The starting design, a 71-residue minibinder, lay with its two helices across several strands and neighbouring loops of its target, a polymer-forming cytoskeletal protein from a Planctomycetaceae bacterium.

Target sequence: MNSPLEICEERALLSGFAIYPQPAQVAVETPSKNEEVSVAGVPPADFSGTWKLATSEGLVNADIGQDGKKLEIVLNHDGTILPATGKVKGVTFKARIKTEILGYKVRGKIKSELTGPVTMVGNIVVTAQGAIPKIETPFTGVRV

Starting binder sequence: SKIRRIFEKHQKKFARKFARKVRELQRKYPDGSKEFLDEFFEEHEELRREFKEEFMREARKELRKSGDDDD

This is the structural model for those sequences.
């Protein structure tokens, strides 16, 4: 029984956001007191706009709305939509994905750093509870 | 599985190569010009093609080892 290579399909993660990894062990980070102290002279970087995130699996569209330090992000890869929310600290942001697709709870994290006026680099990590391992997808983004 | 590890290896290689290329493009086109964007997408497409070819080649080799390496 030498089934050819059907096994590979489940790995195309950015293309297969509807897949299940390990329940993310949430770093349950209460904001530390240091993080509550806003640095008054350092405005948050501007991540707002429409971004194309270049990955090995293709381009992921990211629409980012920003209100001060708060981000609302809508990722779209091949029709799979993943909303995320997050916060900007300096030139970086962290965001969380928490949604449900086809009955599976999908959780994930996005971390990114601005590397130029229209570029950023980062990682998207996605898990779906119950069966598919955590999948990390590095990206380089450009604001269009 | 071994196929998953092969995929992740090539994915990391792709990401490192492309990030390096983008840094070169940023130096060449510091204003984020149309030329920067054009080359950004051209390089992405080219490196993605390399990633796919290299991953599939290694993955096919691995699957042959598990099934019929006696030949």
């Amino acid at each position: 029984m030498n089934s050819p290579l059907e096994i590979c399909e489940e790995r195309a993660l950015l293309s297969g956001f509807a897949i299940y990894p390990q329940p993310a062990q949430v770093a349950v980070e209460t904001p530390s007191k240091n993080e509550e102290v806003s640095v008054a002279g350092v405005p948050p970087a501007d991540f707002s706009g429409t971004w194309k995130l270049a990955t090995s699996e293709g381009l992921v569209n990211a629409d980012i709305g920003q209100d001060g330090k708060k981000l609302e992000i809508v990722l779209n890869h091949d029709g799979t939509i993943l909303p995320a929310t997050g916060k900007v600290k300096g030139v970086t942001f962290k965001a969380r994905i928490k949604t449900e697709i086809l009955g599976y709870k999908v959780r994930g994290k996005i971390k990114s750093e601005l590397t130029g006026p229209v570029t950023m680099v980062g990682n998207i990590v996605v898990t779906a509870q119950g069966a598919i391992p955590k999948i990390e997808t590095p990206f380089t983004g450009v604001r269009v | 599985s071994k196929i998953r590890r092969i995929f992740e290896k090539h994915q990391k290689k792709f990401a490192r190569k492309f990030a390096r290329k983008v840094r070169e493009l940023q130096r060449k086109y510091p204003d984020g010009s149309k030329e920067f964007l054009d080359e950004f997408f051209e390089e992405h497409e080219e490196l993605r093609r390399e990633f796919k070819e290299e991953f599939m080649r290694e993955a096919r080799k691995e699957l042959r080892k598990s099934g019929d390496d006696d030949d």

On the binder, Phe18 of helix 1 and Phe40 and His44 of helix 2 gathered around the target's Ala54, with both phenylalanines also covering its Thr140. On one side, binder residues Phe36, Leu37 and Phe41 lay over the region around target Thr119 and Val142. On the other, both helices met the target loop from Thr55 to Gly58. All structures and effects on binding described here were computed, and none was tested experimentally.

The first variant combined the binder substitutions Gln11Leu and Phe40Leu, and it was inferior to the starting design by the score. Gln11, in helix 1, had hydrogen-bonded to target Ser56, which a leucine side chain cannot do. Phe40 had spanned the target's Ala54, Thr140 and Val142, a patch that leucine would probably cover less fully. The variant could not be placed reliably, so either loss may have mattered.

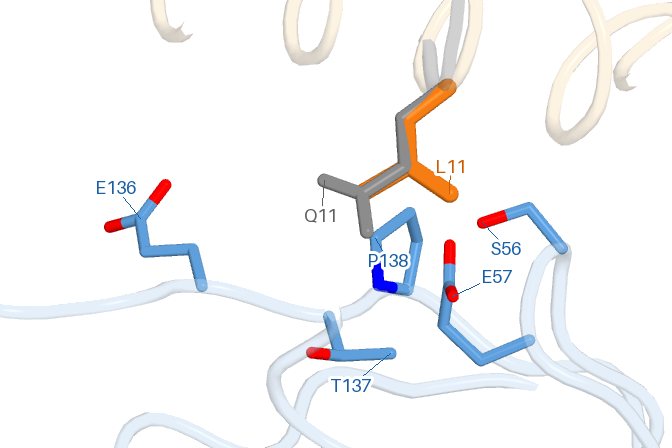
Gln11Leu laid onto the earlier pose near target Ser56 and Pro138, with the old side chain gray, the new one orange and target residues blue. Only one of the repeated predictions is pictured each time, with dashes for its possible hydrogen bonds; a bond that most other predictions lack is treated as absent in the text.

With Ala19Leu and Phe36Leu, the modelled interface deteriorated. Ala19 in helix 1 had only grazed target Thr140, while Phe36 in helix 2 had rested against target Thr119. Crowding at the first site and lost coverage at the second were both plausible, but no dependable binding arrangement emerged to distinguish them.

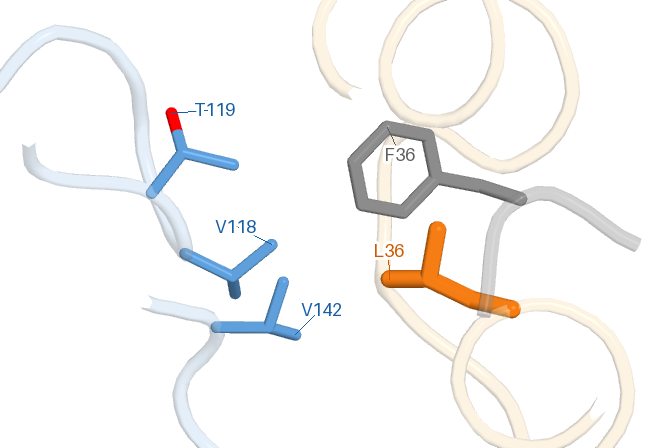
Phe36Leu beside target Val118, Thr119 and Val142.

Phe7Leu together with Phe41Trp was predicted to weaken binding. Phe7 in helix 1 had lain against target Glu57, and Phe41 in helix 2 had fitted among the target's Lys52, Leu59 and Val142. Tryptophan may have been too bulky for that space, although the variant's position was uncertain and the loss of the ring at position 7 could also have contributed.

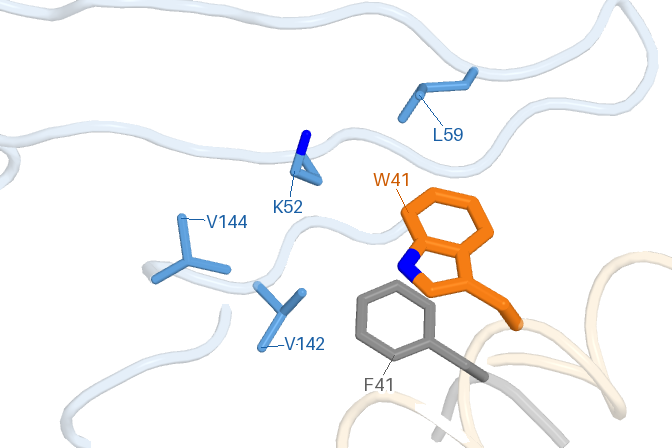
Phe41Trp among target Lys52, Leu59, Val142 and Val144.

Leu37Tyr and Arg48Gly, both in helix 2, improved the modelled interface, and this variant became the running best. Leu37 had touched only target Val142. Tyrosine kept that contact, reached the target's Val144 and hydrogen-bonded to the backbone of its Arg143. Glycine gave up the arginine's packing and backbone hydrogen bonds at target Ser56 and Glu57, and binder Gln11 also lost its bond to Ser56. The tyrosine's ring and hydroxyl probably gained enough to outweigh these losses.

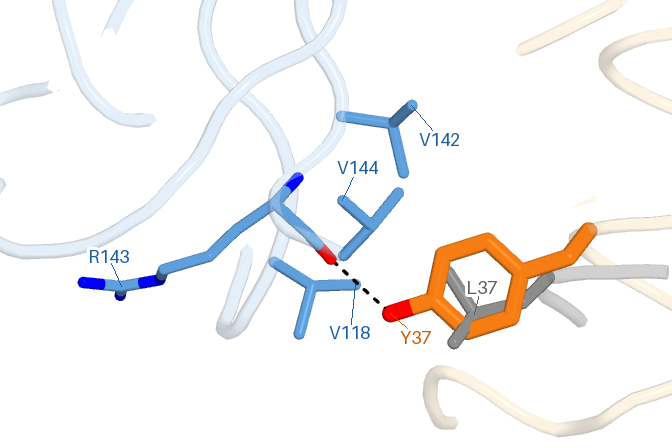
Leu37Tyr with target Val118, Val142, Arg143 and Val144.

Adding Phe7Tyr and Asp31Glu gave a variant far superior by the score, and both were carried forward. Phe7 had been touching the target's Leu14 and Glu57; tyrosine left the former but stayed against the latter and added a hydrogen bond to it. Asp31, in the loop between the binder's helices, had made no lasting contact. Glutamate, one methylene longer, lay against target Gly116, Pro117 and Thr119 and hydrogen-bonded to Thr119 and the Val118 backbone. Together the substitutions may have secured opposite ends of the interface.

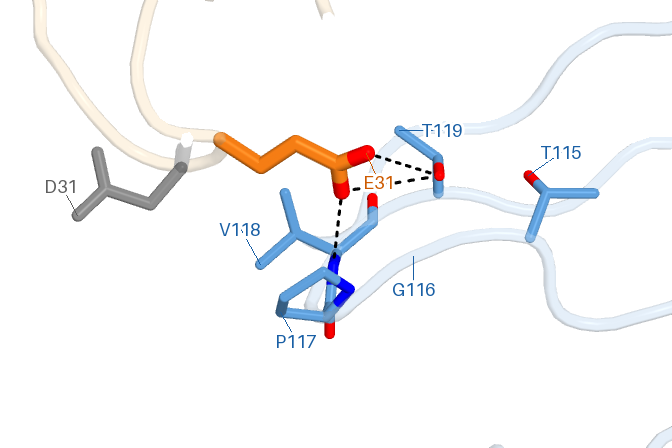
Asp31Glu by target Thr115 to Thr119, with the old binder laid onto the new pose.

The modelled interface deteriorated sharply with Glu31Gly and Tyr37Ile. These removed the side chains that had bonded to the target backbone at Val118 and Arg143, and neither replacement had a polar side chain to offer. The binder no longer settled convincingly, consistent with the loss of one or both anchors.

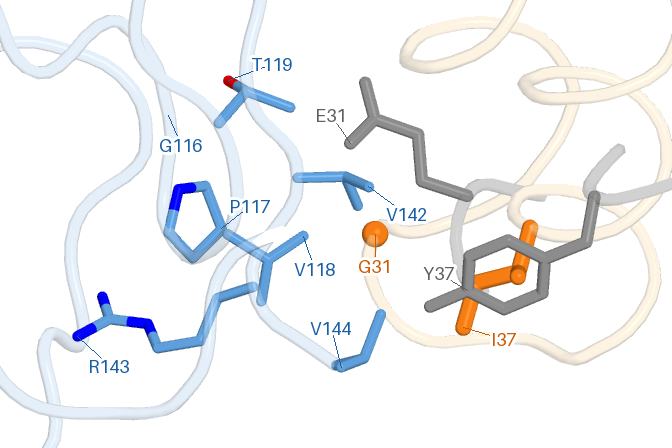
Glu31Gly and Tyr37Ile near target Gly116 to Thr119 and Val142 to Val144.

A variant carrying Phe18Gln and Glu31His was far inferior by the score. Gln18 still touched target Ala54 and Thr140, but with a polar amide in place of a broad hydrophobic ring. His31 retained only the contact with target Pro117 and lost the glutamate's hydrogen bonds. Elsewhere, binder Tyr7 reached target Ile135, and binder Gln11 exchanged a bond to the target's Glu136 backbone for one to its Ser56, evidently too little to compensate.

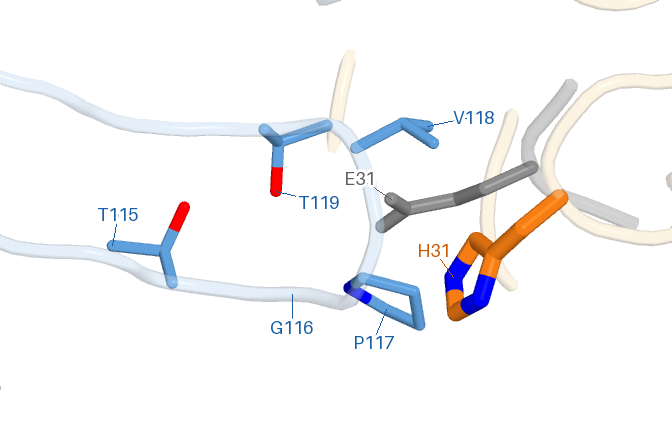
Glu31His alongside target Thr115 to Thr119.

Tyr37His with Phe40Lys was predicted to weaken binding greatly. Histidine is shorter than tyrosine and may have fallen short of the target's Arg143 backbone, while lysine brought a charge to the largely nonpolar patch at target Ala54, Thr140 and Val142. Both explanations rested on the old contacts, since the new placement was unreliable.

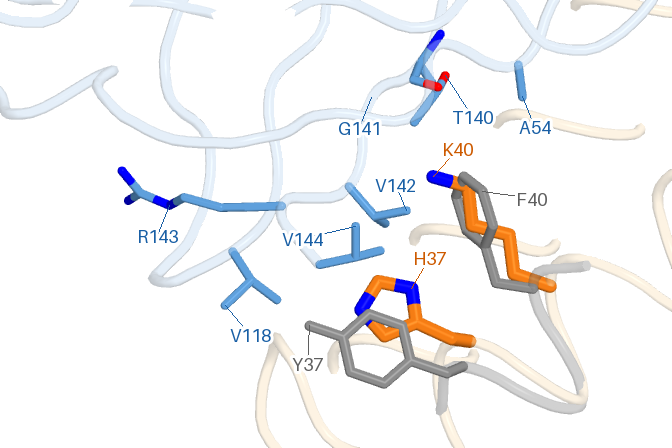
Tyr37His and Phe40Lys laid onto the earlier pose, with target Ala54 and Thr140 to Val144.

Glu8Lys and Tyr37Val also made the modelled interface deteriorate markedly, leaving the binding geometry unresolved. Glu8 in helix 1 had no stable partner on the target, so the likelier cause was valine's inability to reproduce the tyrosine's reach along target Val142 to Val144. An effect of the charge reversal could not be excluded.

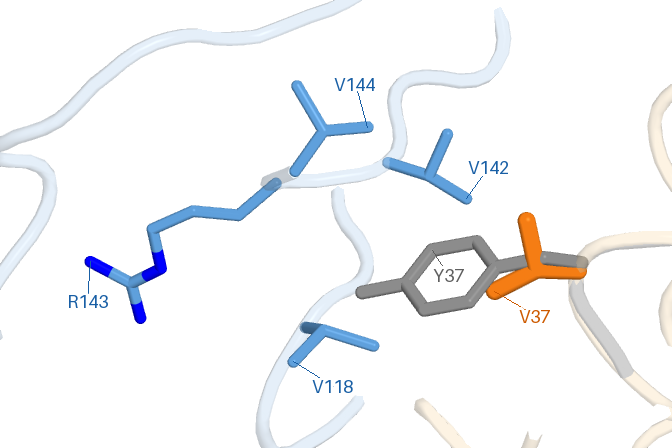
Tyr37Val laid onto the earlier pose near target Val142, Arg143 and Val144.

By the score, the pairing of Tyr37Phe and Phe41Trp was much inferior to the running best. Phenylalanine kept the ring at position 37 but lacked the hydroxyl for bonding to target Arg143. Tryptophan again added bulk where Phe41 had met target Lys52, Leu59 and Val142, and again no clear pose resulted. The cost of losing the hydroxyl alone therefore remained unknown.

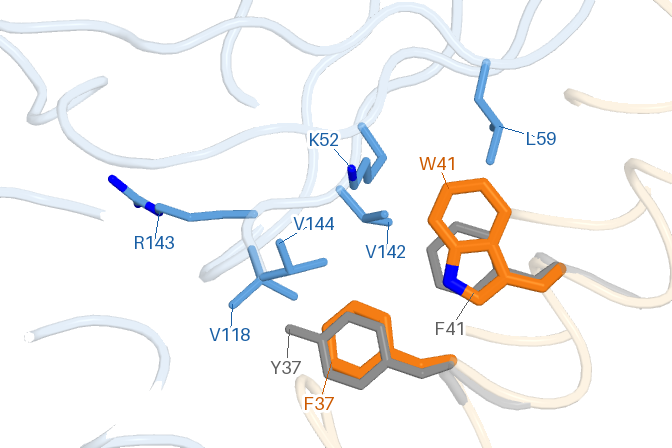
Tyr37Phe and Phe41Trp laid onto the earlier pose, with target Lys52, Leu59 and Val142 to Val144.

Gln11Met and Gly48Arg were predicted to strengthen binding and passed into the running best. Methionine gave up the glutamine's hydrogen bond to the target's Glu136 backbone but stayed against its Pro138, a suitable partner for a nonpolar chain. The restored arginine lay along target Ser56 to Gly58 and bonded to the Ser56 backbone, where glycine had held nothing. Regaining this loop probably helped, though the binder also shifted and neither substitution was tried alone.

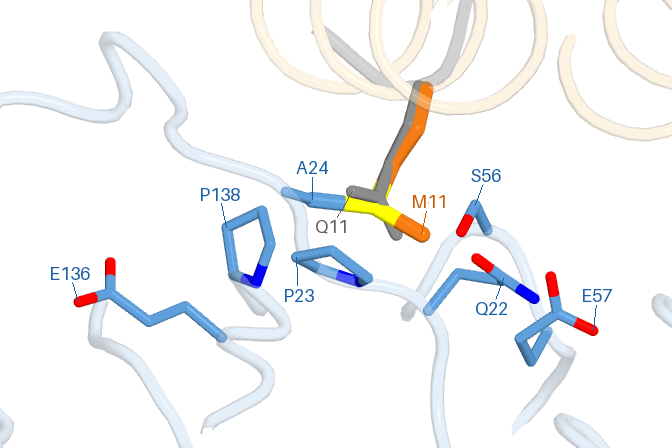
Gln11Met near target Ser56, Glu136 and Pro138, with the old binder laid onto the new pose.

After Phe14Thr and Phe51Val, the modelled interface deteriorated substantially. The two rings, one from each helix, had both leaned on target Ser56, with Phe14 also covering target Thr55. Threonine kept only the Ser56 contact, and valine made none that persisted. The binder moved, and its Arg48 stopped packing against Ser56, suggesting that large side chains helped seat it on this loop.

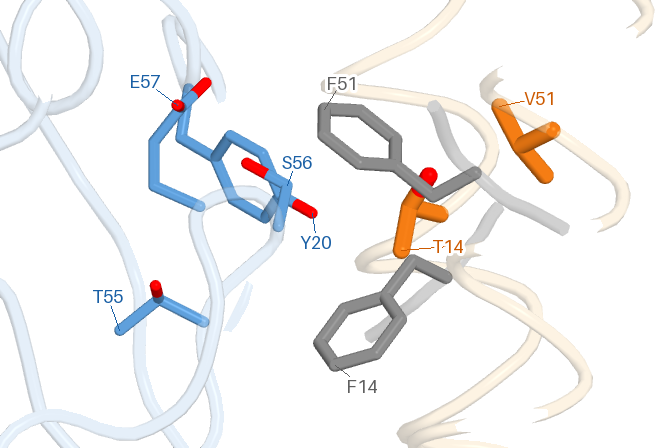
Phe14Thr and Phe51Val around target Thr55, Ser56 and Glu57.

Much weaker binding was predicted for Phe40Asp with Leu63Val. Leu63, in the binder's tail, had touched target Pro4, while Phe40 had covered the central patch at target Ala54, Thr140 and Val142. Burying a short, charged aspartate there would be costly and was probably the larger problem, although the model offered no trustworthy placement to confirm it.

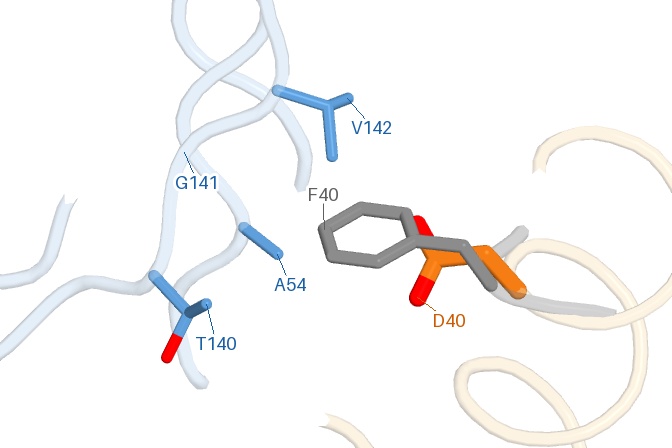
Phe40Asp laid onto the earlier pose over target Ala54 and Thr140 to Val142.

The variant with Glu8Gln and Phe40Arg was likewise far inferior by the score. Binder position 8 had no regular contact before or after. Arginine lost all of the phenylalanine's packing and found no steady replacement, and the binder adopted a different pose. As with lysine and aspartate, a charged side chain seemed ill suited to the centre of the interface.

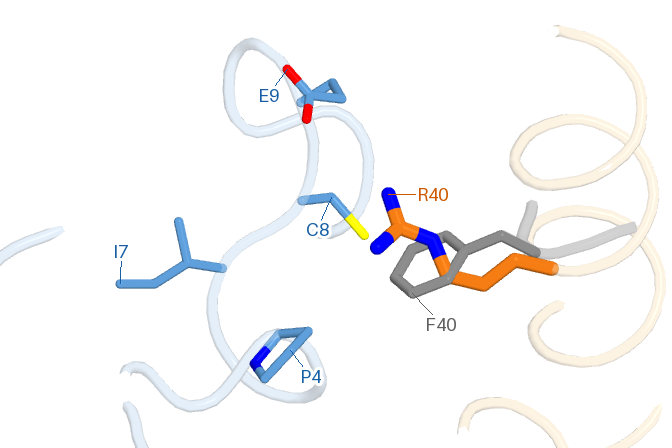
Phe40Arg with target Pro4, Ile7, Cys8 and Glu9, the old binder laid onto the new pose.

Tyr37Lys and Arg48His caused the modelled interface to deteriorate. In a shifted pose, Lys37 merely brushed target Val142 to Val144 and lacked the tyrosine's backbone bond, though binder Phe41 now reached Val144. His48 preserved the arginine's packing and bonded to the target backbone at Ser56 and Gly58. The contacts thus pointed to the loss of tyrosine as the more likely cause.

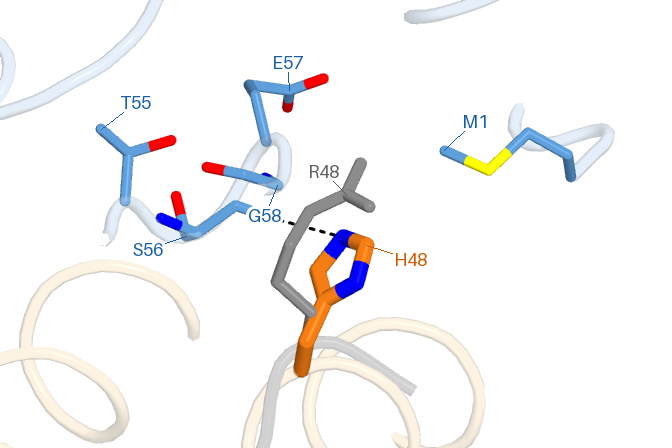
Arg48His against target Thr55 to Gly58.

Gly32Tyr combined with His44Ile was expected to weaken binding considerably. Gly32 in the binder's connecting loop had scarcely met target Val118, and a bulky residue may have strained that turn. His44 had nestled against the target's Ala54, Gly58 and Leu59 while bonding to its Thr55 backbone, a bond unavailable to an isoleucine side chain. Where this variant sat could not be established.

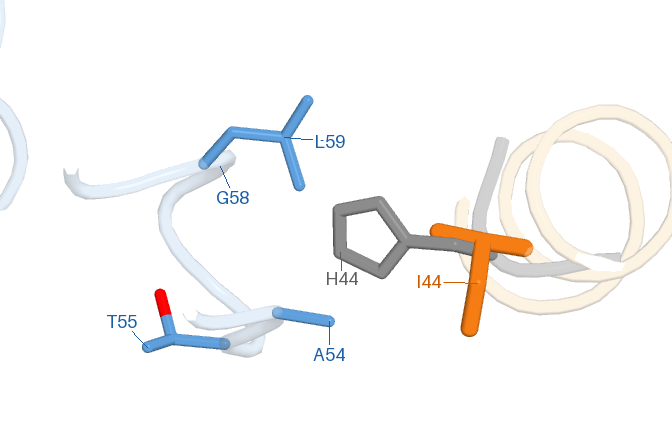
His44Ile laid onto the earlier pose among target Ala54, Thr55, Gly58 and Leu59.

Lys12Tyr and Leu63Pro yielded a variant superior by the score, and both were kept. Lys12 in helix 1 had made no consistent contact, whereas tyrosine lay against target Pro138 and hydrogen-bonded to target Glu136. Pro63 gave up the leucine's contact with target Pro4. Elsewhere, binder Tyr37 regained target Val144, and binder Glu31 let go of target Thr119. The new tyrosine was the most evident source of the gain, but proline could also have reshaped the tail.

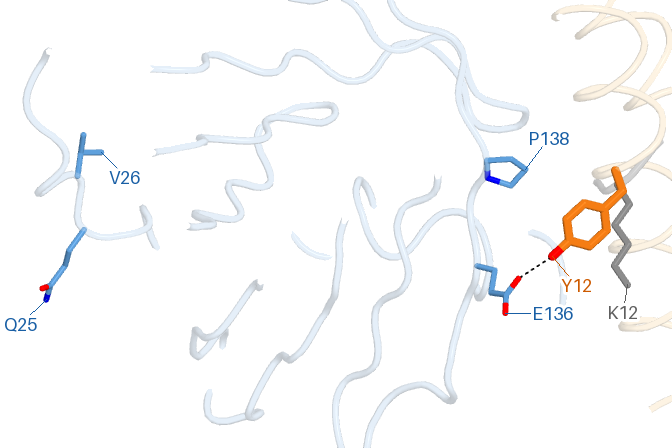
Lys12Tyr near target Glu136 and Pro138.

This variant was the best overall, far superior to the starting design by the score and with a confidently predicted interface. It carried Phe7Tyr, Gln11Met, Lys12Tyr, Asp31Glu, Leu37Tyr and Leu63Pro, with Arg48 removed and later restored.

Final binder sequence: SKIRRIYEKHMYKFARKFARKVRELQRKYPEGSKEFYDEFFEEHEELRREFKEEFMREARKEPRKSGDDDD

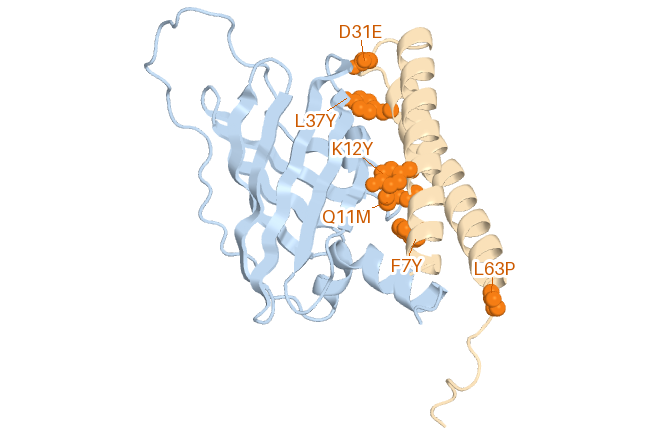
The whole final complex, with the target pale blue, the binder pale orange and side chains that differ from the start as orange spheres.

The predictions favored a binder with an aromatic centre: Phe18 and Phe40 over the target's Ala54 and Thr140, and Phe41 against its Leu59 and Val142. On the target's Thr55 to Gly58 loop, they favored the binder's large Phe14 and Phe51 rings alongside the hydrogen-bonding Tyr7, His44 and Arg48. Around the rim, the preferred binder side chains were long enough to pack and hydrogen-bond at once: Glu31 at the target's Val118 backbone, Tyr37 at its Arg143 backbone, and Tyr12 at its Glu136 and Pro138, with binder Met11 sharing that proline.

Because substitutions came in pairs, each individual preference remained an inference. With that caution, the changes to avoid in the binder were a charged or smaller residue at position 40, tryptophan at 41, replacement of Tyr37, Glu31 or His44, and loss of the aromatic rings at 14, 18, 36 and 51.